# A helical minibinder against a bacterial metal resistance protein

The target is a metal resistance protein from Pseudomonadota, possibly a single domain of it. The structures here are computed rather than measured, so every effect on binding is a prediction.

Target sequence: MPTTALHVSHDAVVKRLKRAHGHLQNVITMLSEDRACLDVAQQLHAVERAIAAAKKQLIHDHIDHCLDHAPGTPAASSRRALGEFKAITKYL

Starting design: VSEEEKEGLSPEELAAVESEELAASNLRLFFRAYRMYLRMVRSGKYSPEDVEAVRLGAAIAFTLFLQLAADPEQAERIYREVAAEMARQ

Predicted complex (target, then binder):
């Protein structure tokens, strides 16, 4: 059983972000070593994609969580969820 | 792909595997949200805000599935596999 339900929703996102963070540190090191620009750009591009994947995991987990809490909650909660979903589209 | 199998992958291979897994997970989420949307509409007892929120959630999940699939061929394969899986539920 998870220690709290809220912490389960973050595990995959945190894992992705930690990997991207470690990869970004490696890219910084490559710059201090004067590695070729193309090599650095390729690795930095991979970091960008990893961060984007973490963002997509976060959005997925949020929608999944909202669906698990079934519609029929108070109207104010439903309007809040709708507003959040509309705002999230800017980050797709 | 198991966590044990993932430990043997290059970073590029791991990223591809995890992107495909997340694409499939988003497609499952789409089917769940779409089924919920249909039940809500058919019942007639949910607010317009509830219905619209679930519909938008379904649309977002499908969009993420399309973004995460590496190419149209992979998207079609994932769709076929997930649709068959969901049909057994």
């Amino acid at each position: 059983m998870p220690t709290t339900a809220l912490h389960v929703s973050h595990d995959a996102v945190v894992k992705r972000l930690k990997r991207a963070h470690g990869h970004l540190q490696n890219v910084i090191t490559m710059l201090s070593e004067d590695r070729a620009c193309l090599d650095v750009a390729q690795q930095l591009h991979a970091v960008e994609r990893a961060i984007a994947a973490a963002k997509k995991q976060l959005i997925h987990d949020h929608i999944d969580h909202c669906l698990d809490h079934a519609p029929g909650t108070p109207a104010a909660s439903s309007r809040r969820a709708l507003g959040e979903f509309k705002a999230i589209t800017k980050y797709l | 792909v198991s966590e044990e199998e993932k430990e043997g992958l290059s970073p590029e291979e791991l990223a591809a595997v995890e992107s495909e897994e997340l694409a499939a997970s988003n497609l499952r989420l789409f089917f769940r949200a779409y089924r919920m949307y249909l039940r809500m509409v058919r019942s007639g007892k949910y607010s317009p805000e509830d219905v619209e929120a679930v519909r938008l959630g379904a649309a977002i999940a499908f969009t993420l599935f399309l973004q995460l699939a590496a190419d149209p061929e992979q998207a079609e394969r994932i769709y076929r596999e997930v649709a068959a899986e969901m049909a057994r539920q």

The 89-residue binder engages the target mainly through its second and third helices. Helix 2 runs past target His60, Ile63, Asp64 and Leu67 toward the loop at Pro71. Helix 3 lays nonpolar side chains against target Leu82, Phe85, Thr89 and Leu92, and ends beside Lys56. Each step makes substitutions in the parent, the best binder so far, and is judged against it.

Step 1. L56P and A61Q both alter helix 3, where Leu56 rests on target Phe85 and Lys86 and Ala61 grazes target Ile63. The predicted effect is strongly negative. The variant has no reliable docked arrangement, so its contacts cannot be read. Proline lacks a backbone amide hydrogen and plausibly disrupts the helix, although the glutamine may also contribute.

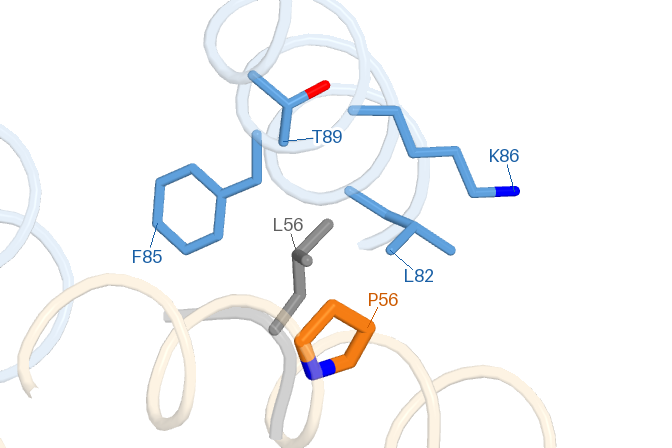
L56P overlaid on the parent's pose near target Leu82, Phe85, Lys86 and Thr89, with the old side chain gray, the new one orange and target residues blue. Each close-up shows one of several predicted models, with close polar atoms joined by dashes; only those that persist from model to model count as bonds in the text.

Step 2. K45E changes a loop residue with no lasting target contact, and A53L enlarges a helix 3 residue that touches only target Leu82. The pair is expected to help and is carried forward. Leu53 reaches target Pro71, Ala81, Leu82 and Phe85, while Glu45 remains unengaged. Fuller nonpolar packing is the likely reason, though neither substitution is tested alone.

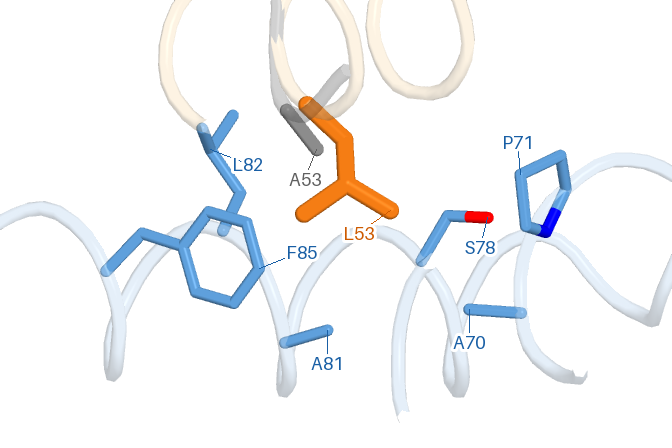
A53L among target Pro71, Ala81, Leu82 and Phe85.

Step 3. L53Y and L56M replace the leucine in that nonpolar patch and its neighbor on target Phe85 and Lys86. This variant is predicted to bind worse. Met56 keeps both partners. Tyr53 hydrogen-bonds to the backbone of target Cys66 but leaves Pro71, and binder Asp50 loses its bond to the backbone of target Gly72. The larger ring may unsettle the fit against the target loop.

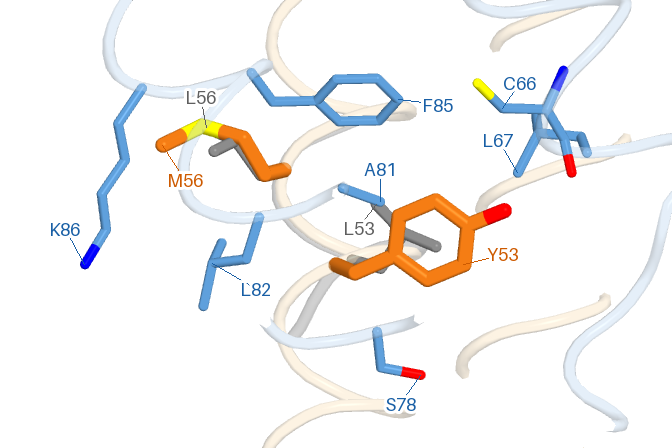
L53Y and L56M near target Cys66, Ala81, Leu82, Phe85 and Lys86.

Step 4. S19D and A33N fall in helix 2, where Ser19 has no persistent partner and Ala33 only brushes target Leu67. Predicted binding is improved, and both join the parent. Asp19 forms a salt bridge with target Arg16, and Asn33 settles against Leu67. Binder Asn26 also takes over from Ser25 in hydrogen-bonding to target His60. Charge pairing and closer packing may each contribute.

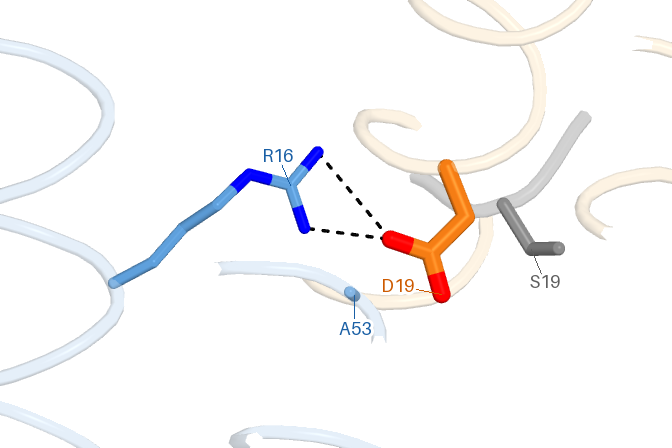
S19D beside target Arg16 and Ala53.

Step 5. L14F and L22M alter two helix 2 leucines, the first lying on target Arg19 and the second on target Lys56, Gln57 and His60. The substitutions are expected to hurt. Phe14 keeps its partner, but Met22 shifts from His60 toward target Arg16 and Ala53. Binder Glu18 and Asp19 trade their salt bridges for others, suggesting that this end of the helix settles into a less favorable position.

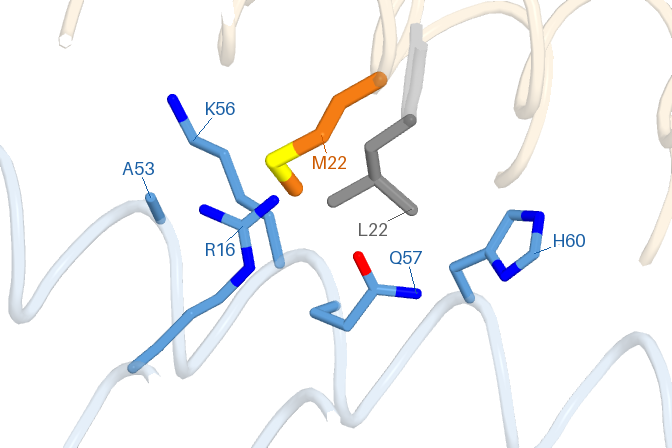
L22M near target Arg16, Ala53, Lys56, Gln57 and His60.

Step 6. M36N puts a shorter, polar side chain at a helix 2 position that has no regular target contact in this parent. Predicted binding is essentially unchanged, and the parent stays. Asn36 finds no partner either, which probably explains the indifference.

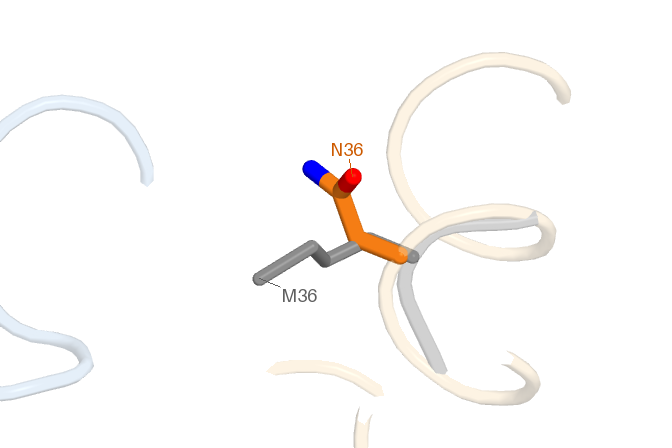
M36N, with no target residue close enough to be drawn.

Step 7. D50Q and L56Y lengthen two helix 3 side chains. Asp50 touches target Pro71 and hydrogen-bonds to Ser78 and the Gly72 backbone, while Leu56 lies on target Leu82, Phe85 and Lys86. The predicted effect is neutral, so neither is kept. Gln50 bonds instead to the backbone of target Pro71 and Thr73, and Tyr56 extends to target Thr89. Gains and losses may cancel.

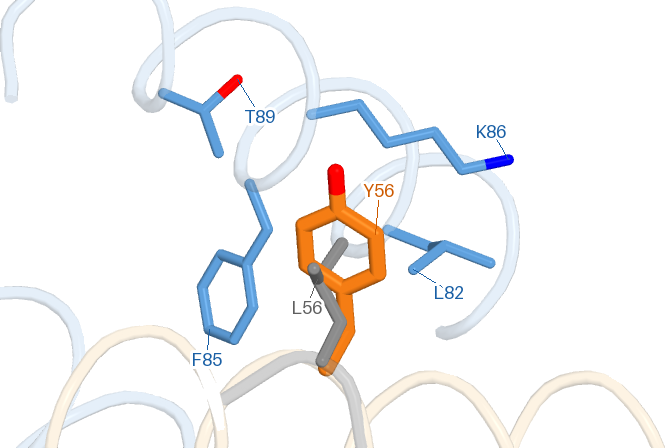
L56Y against target Leu82, Phe85, Lys86 and Thr89.

Step 8. D50N swaps a carboxylate for an amide of similar size at the position bonded to target Gly72 and Ser78. The predicted effect is positive, and this variant becomes the parent. Asn50 retains both bonds and adds one to the backbone of target Ala70, while binder Met36 and Tyr46 close onto the same loop. An amide can donate hydrogen bonds to backbone carbonyls, as a carboxylate cannot. Length probably matters too, since Gln50 gives up Ser78.

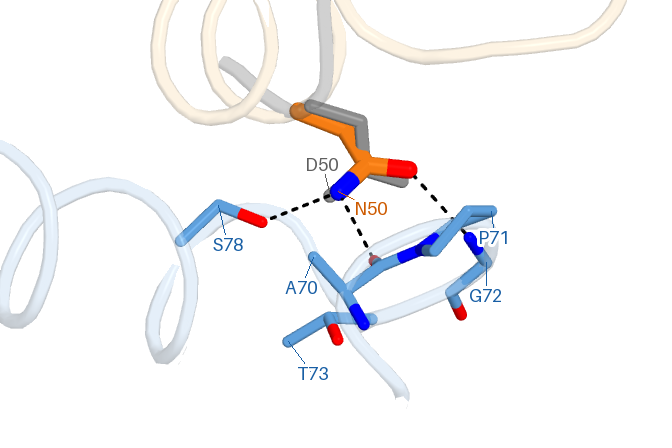
D50N beside target Ala70, Pro71, Gly72, Thr73 and Ser78.

Step 9. D19A removes the helix 2 carboxylate that pairs with target Arg16. The variant is predicted to bind far worse, and no dependable pose emerges. Losing the salt bridge is a likely factor, but it does not explain the size of the drop, because earlier designs dock with an unpaired Ser19.

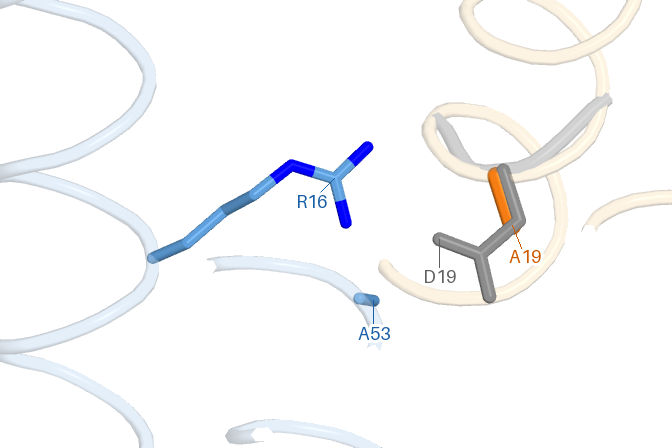
D19A overlaid on the parent's pose near target Arg16 and Ala53.

Step 10. G57R and I60F add bulk to helix 3. Gly57 lightly touches target Ile63, Leu67 and Phe85, and Ile60 nestles among target Ile63, Phe85, Thr89 and Leu92. Predicted binding is sharply reduced. Arg57 presses on target Ile63, Cys66 and Phe85, while Phe60 exchanges Ile63 for Ile88. Binder Asn26, Asn33 and Asn50 each lose an interaction, so crowding in this nonpolar region may displace both helices.

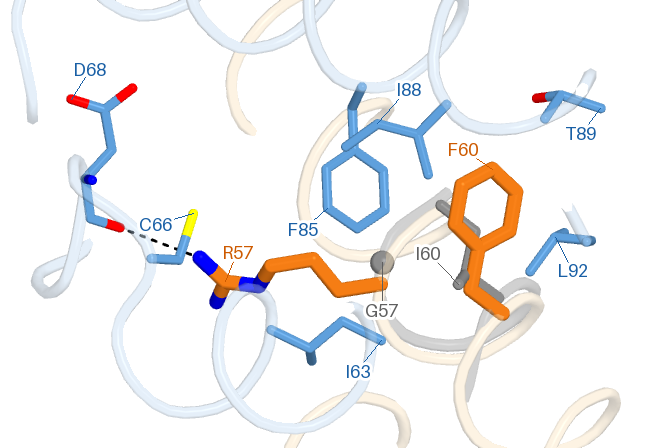
G57R and I60F among target Ile63, Cys66, Phe85, Ile88, Thr89 and Leu92.

Step 11. M36I introduces a branched side chain where Met36 now leans on target Pro71. It is expected neither to help nor to hurt, and is not adopted. Ile36 only skims the proline, which suggests that this peripheral contact is worth little.

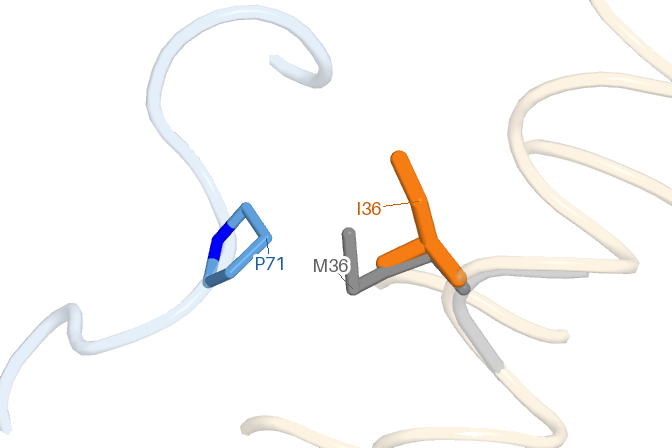
M36I beside target Pro71.

Step 12. N33V makes the helix 2 residue against target Leu67 nonpolar. The predicted effect is negative. Val33 still touches Leu67, but binder Leu29 moves from that residue toward target His60. Valine's branch close to the backbone may fit the helix poorly, although the contacts do not settle the cause.

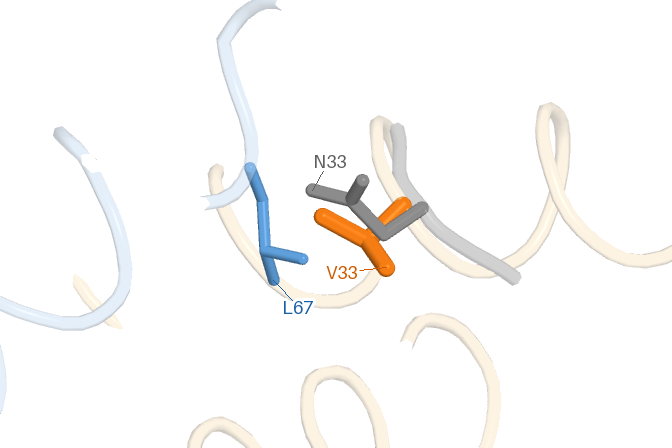
N33V against target Leu67.

Step 13. E52Q neutralizes a helix 3 residue lying on target Leu82, and L68K puts a positive charge where leucine meets target Lys56. Together they are expected to hurt severely. The model yields no trustworthy complex. Repulsion between the two lysines is plausible, as is a weaker attraction to this basic surface, but the substitutions cannot be separated.

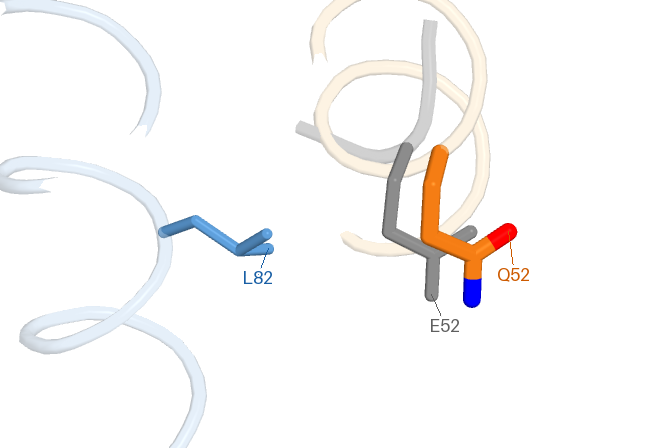
E52Q overlaid on the parent's pose beside target Leu82.

Step 14. L29A trims the helix 2 leucine that covers target Ile63, Asp64 and Leu67. Predicted binding is reduced. Ala29 makes no sustained contact, so the loss most likely reflects the missing nonpolar packing in the middle of the interface.

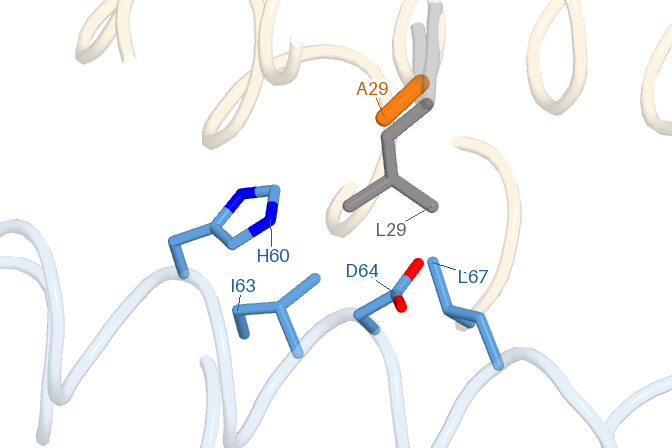
L29A facing target His60, Ile63, Asp64 and Leu67.

Step 15. D19H replaces the salt-bridge partner of target Arg16, and Q67S shortens a helix 3 residue resting on target Lys56. The predicted effect is strongly negative, with no well-defined binding pose. The result agrees with D19A in pointing to the carboxylate, though Ser67 may share responsibility.

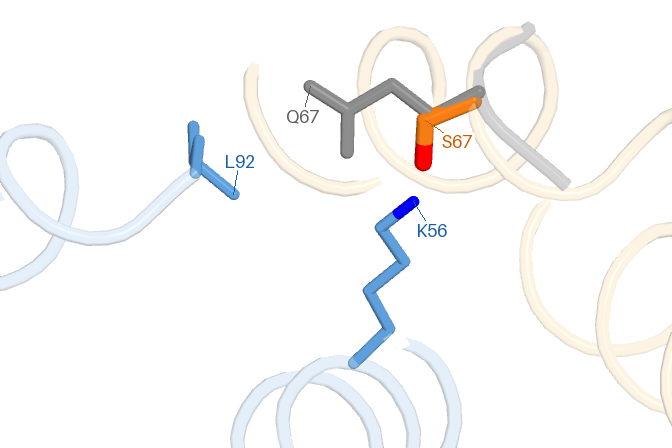
Q67S overlaid on the parent's pose near target Lys56 and Leu92.

Step 16. L56A cuts back the side chain lying on target Leu82, Phe85 and Lys86. Predicted binding is about the same, and the parent is retained. Ala56 has only glancing contact with Leu82 and Phe85, while binder Glu49 and Leu53 gain small contacts nearby. The leucine seems dispensable, so lost packing at this position is unlikely to explain step 1.

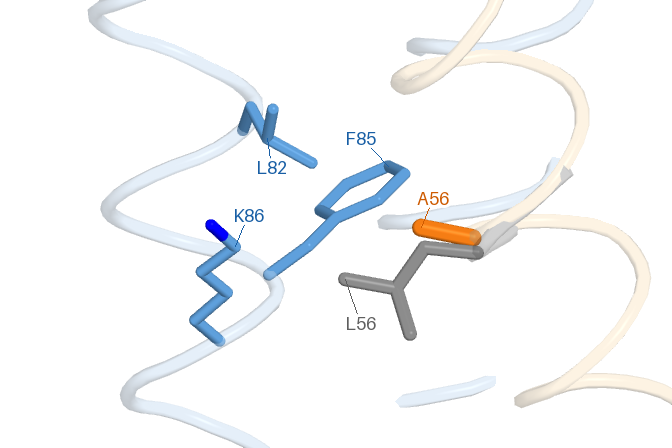
L56A facing target Leu82, Phe85 and Lys86.

Step 17. N26Q lengthens the helix 2 amide bonded to target His60, and Y46A removes a loop ring lying on target Pro71 and Gly72. This design is predicted to bind much worse. Gln26 still touches His60 but bonds to the backbone of target Lys56. Ala46 loses contact, binder Asn50 releases target Gly72, and binder Leu29 leaves target Leu67. Either disturbed region could account for the decline.

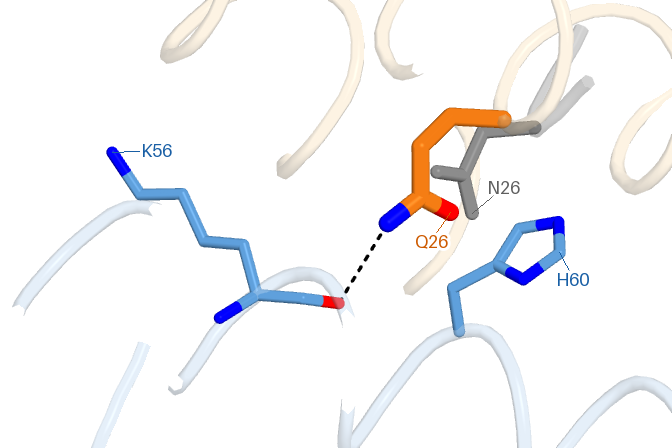
N26Q near target Lys56 and His60.

Step 18. L14I reshapes the helix 2 side chain resting on target Arg19. The predicted effect is negligible, and leucine stays. Ile14 makes only faint contact with the arginine, while binder Glu3 gains a salt bridge with target Lys15. This edge appears to tolerate small rearrangements.

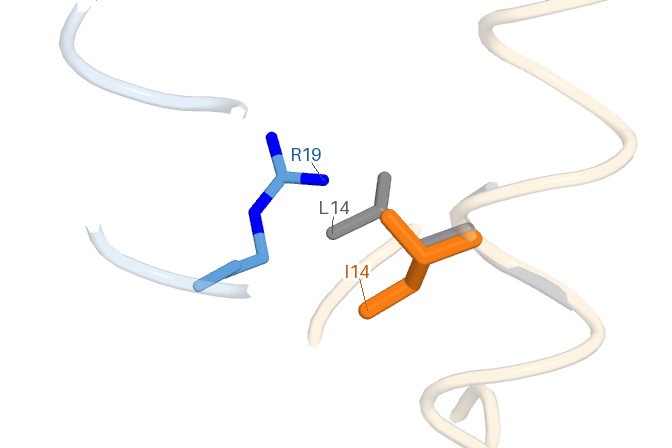
L14I beside target Arg19.

Step 19. N26H and Q67M replace the hydrogen-bond partner of target His60 and the glutamine on target Lys56. Predicted binding is greatly reduced. Met67 adds a contact with target Leu92, which binder Ile60 loses. His26, like Gln26, redirects its bond to the backbone of target Lys56, and binder Leu29 again leaves target Leu67. The repeated pattern suggests that larger residues at 26 shift helix 2, though neither is tested alone.

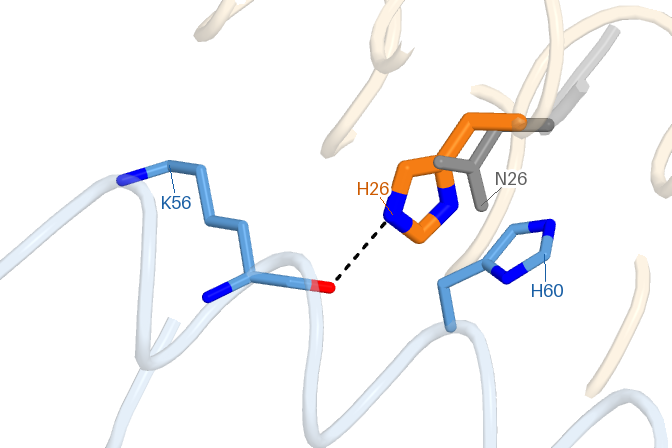
N26H near target Lys56 and His60.

The best design is the one from step 8, carrying S19D, A33N, K45E, D50N and A53L. It is predicted to bind far better than the starting design, and its interface is modeled with confidence.

Final design: VSEEEKEGLSPEELAAVEDEELAASNLRLFFRNYRMYLRMVRSGEYSPENVELVRLGAAIAFTLFLQLAADPEQAERIYREVAAEMARQ

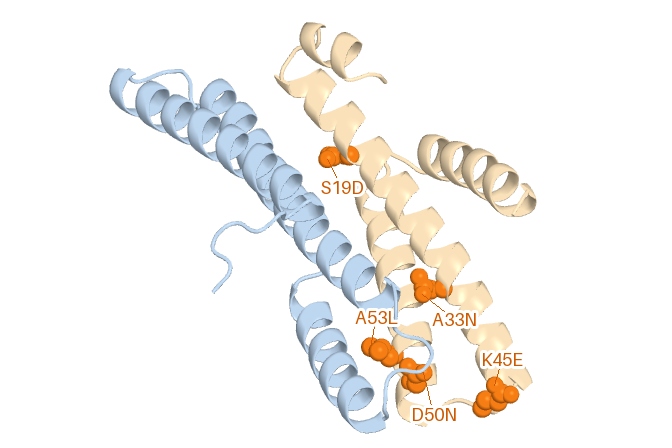
The final complex, with the target pale blue, the binder pale orange and the side chains that differ from the start as orange spheres.

For this target, the predictions favor a closely fitted nonpolar center. Binder Leu29 covers target Ile63 and Leu67, Leu53 meets target Ala81, Leu82 and Phe85, and Ile60 and Leu64 continue the packing to target Leu92. Around that center they favor short polar side chains: Asp19 for target Arg16, Asn26 for target His60, Asn33 over valine beside target Leu67, and Asn50 for the target's Ala70 to Gly72 loop and Ser78. The evidence is most direct at positions 19, 29, 33 and 50, each of which is changed alone.

Binder positions 14, 36 and 56 are more forgiving. The predictions disfavor removing the charge at 19 or trimming Leu29. On the weaker evidence of paired substitutions, they also disfavor proline within helix 3, extra bulk at 26, 57 or 60, tyrosine at 53, loss of the Tyr46 ring, and a positive charge facing target Lys56. A new contact is not expected to help if it displaces those around it.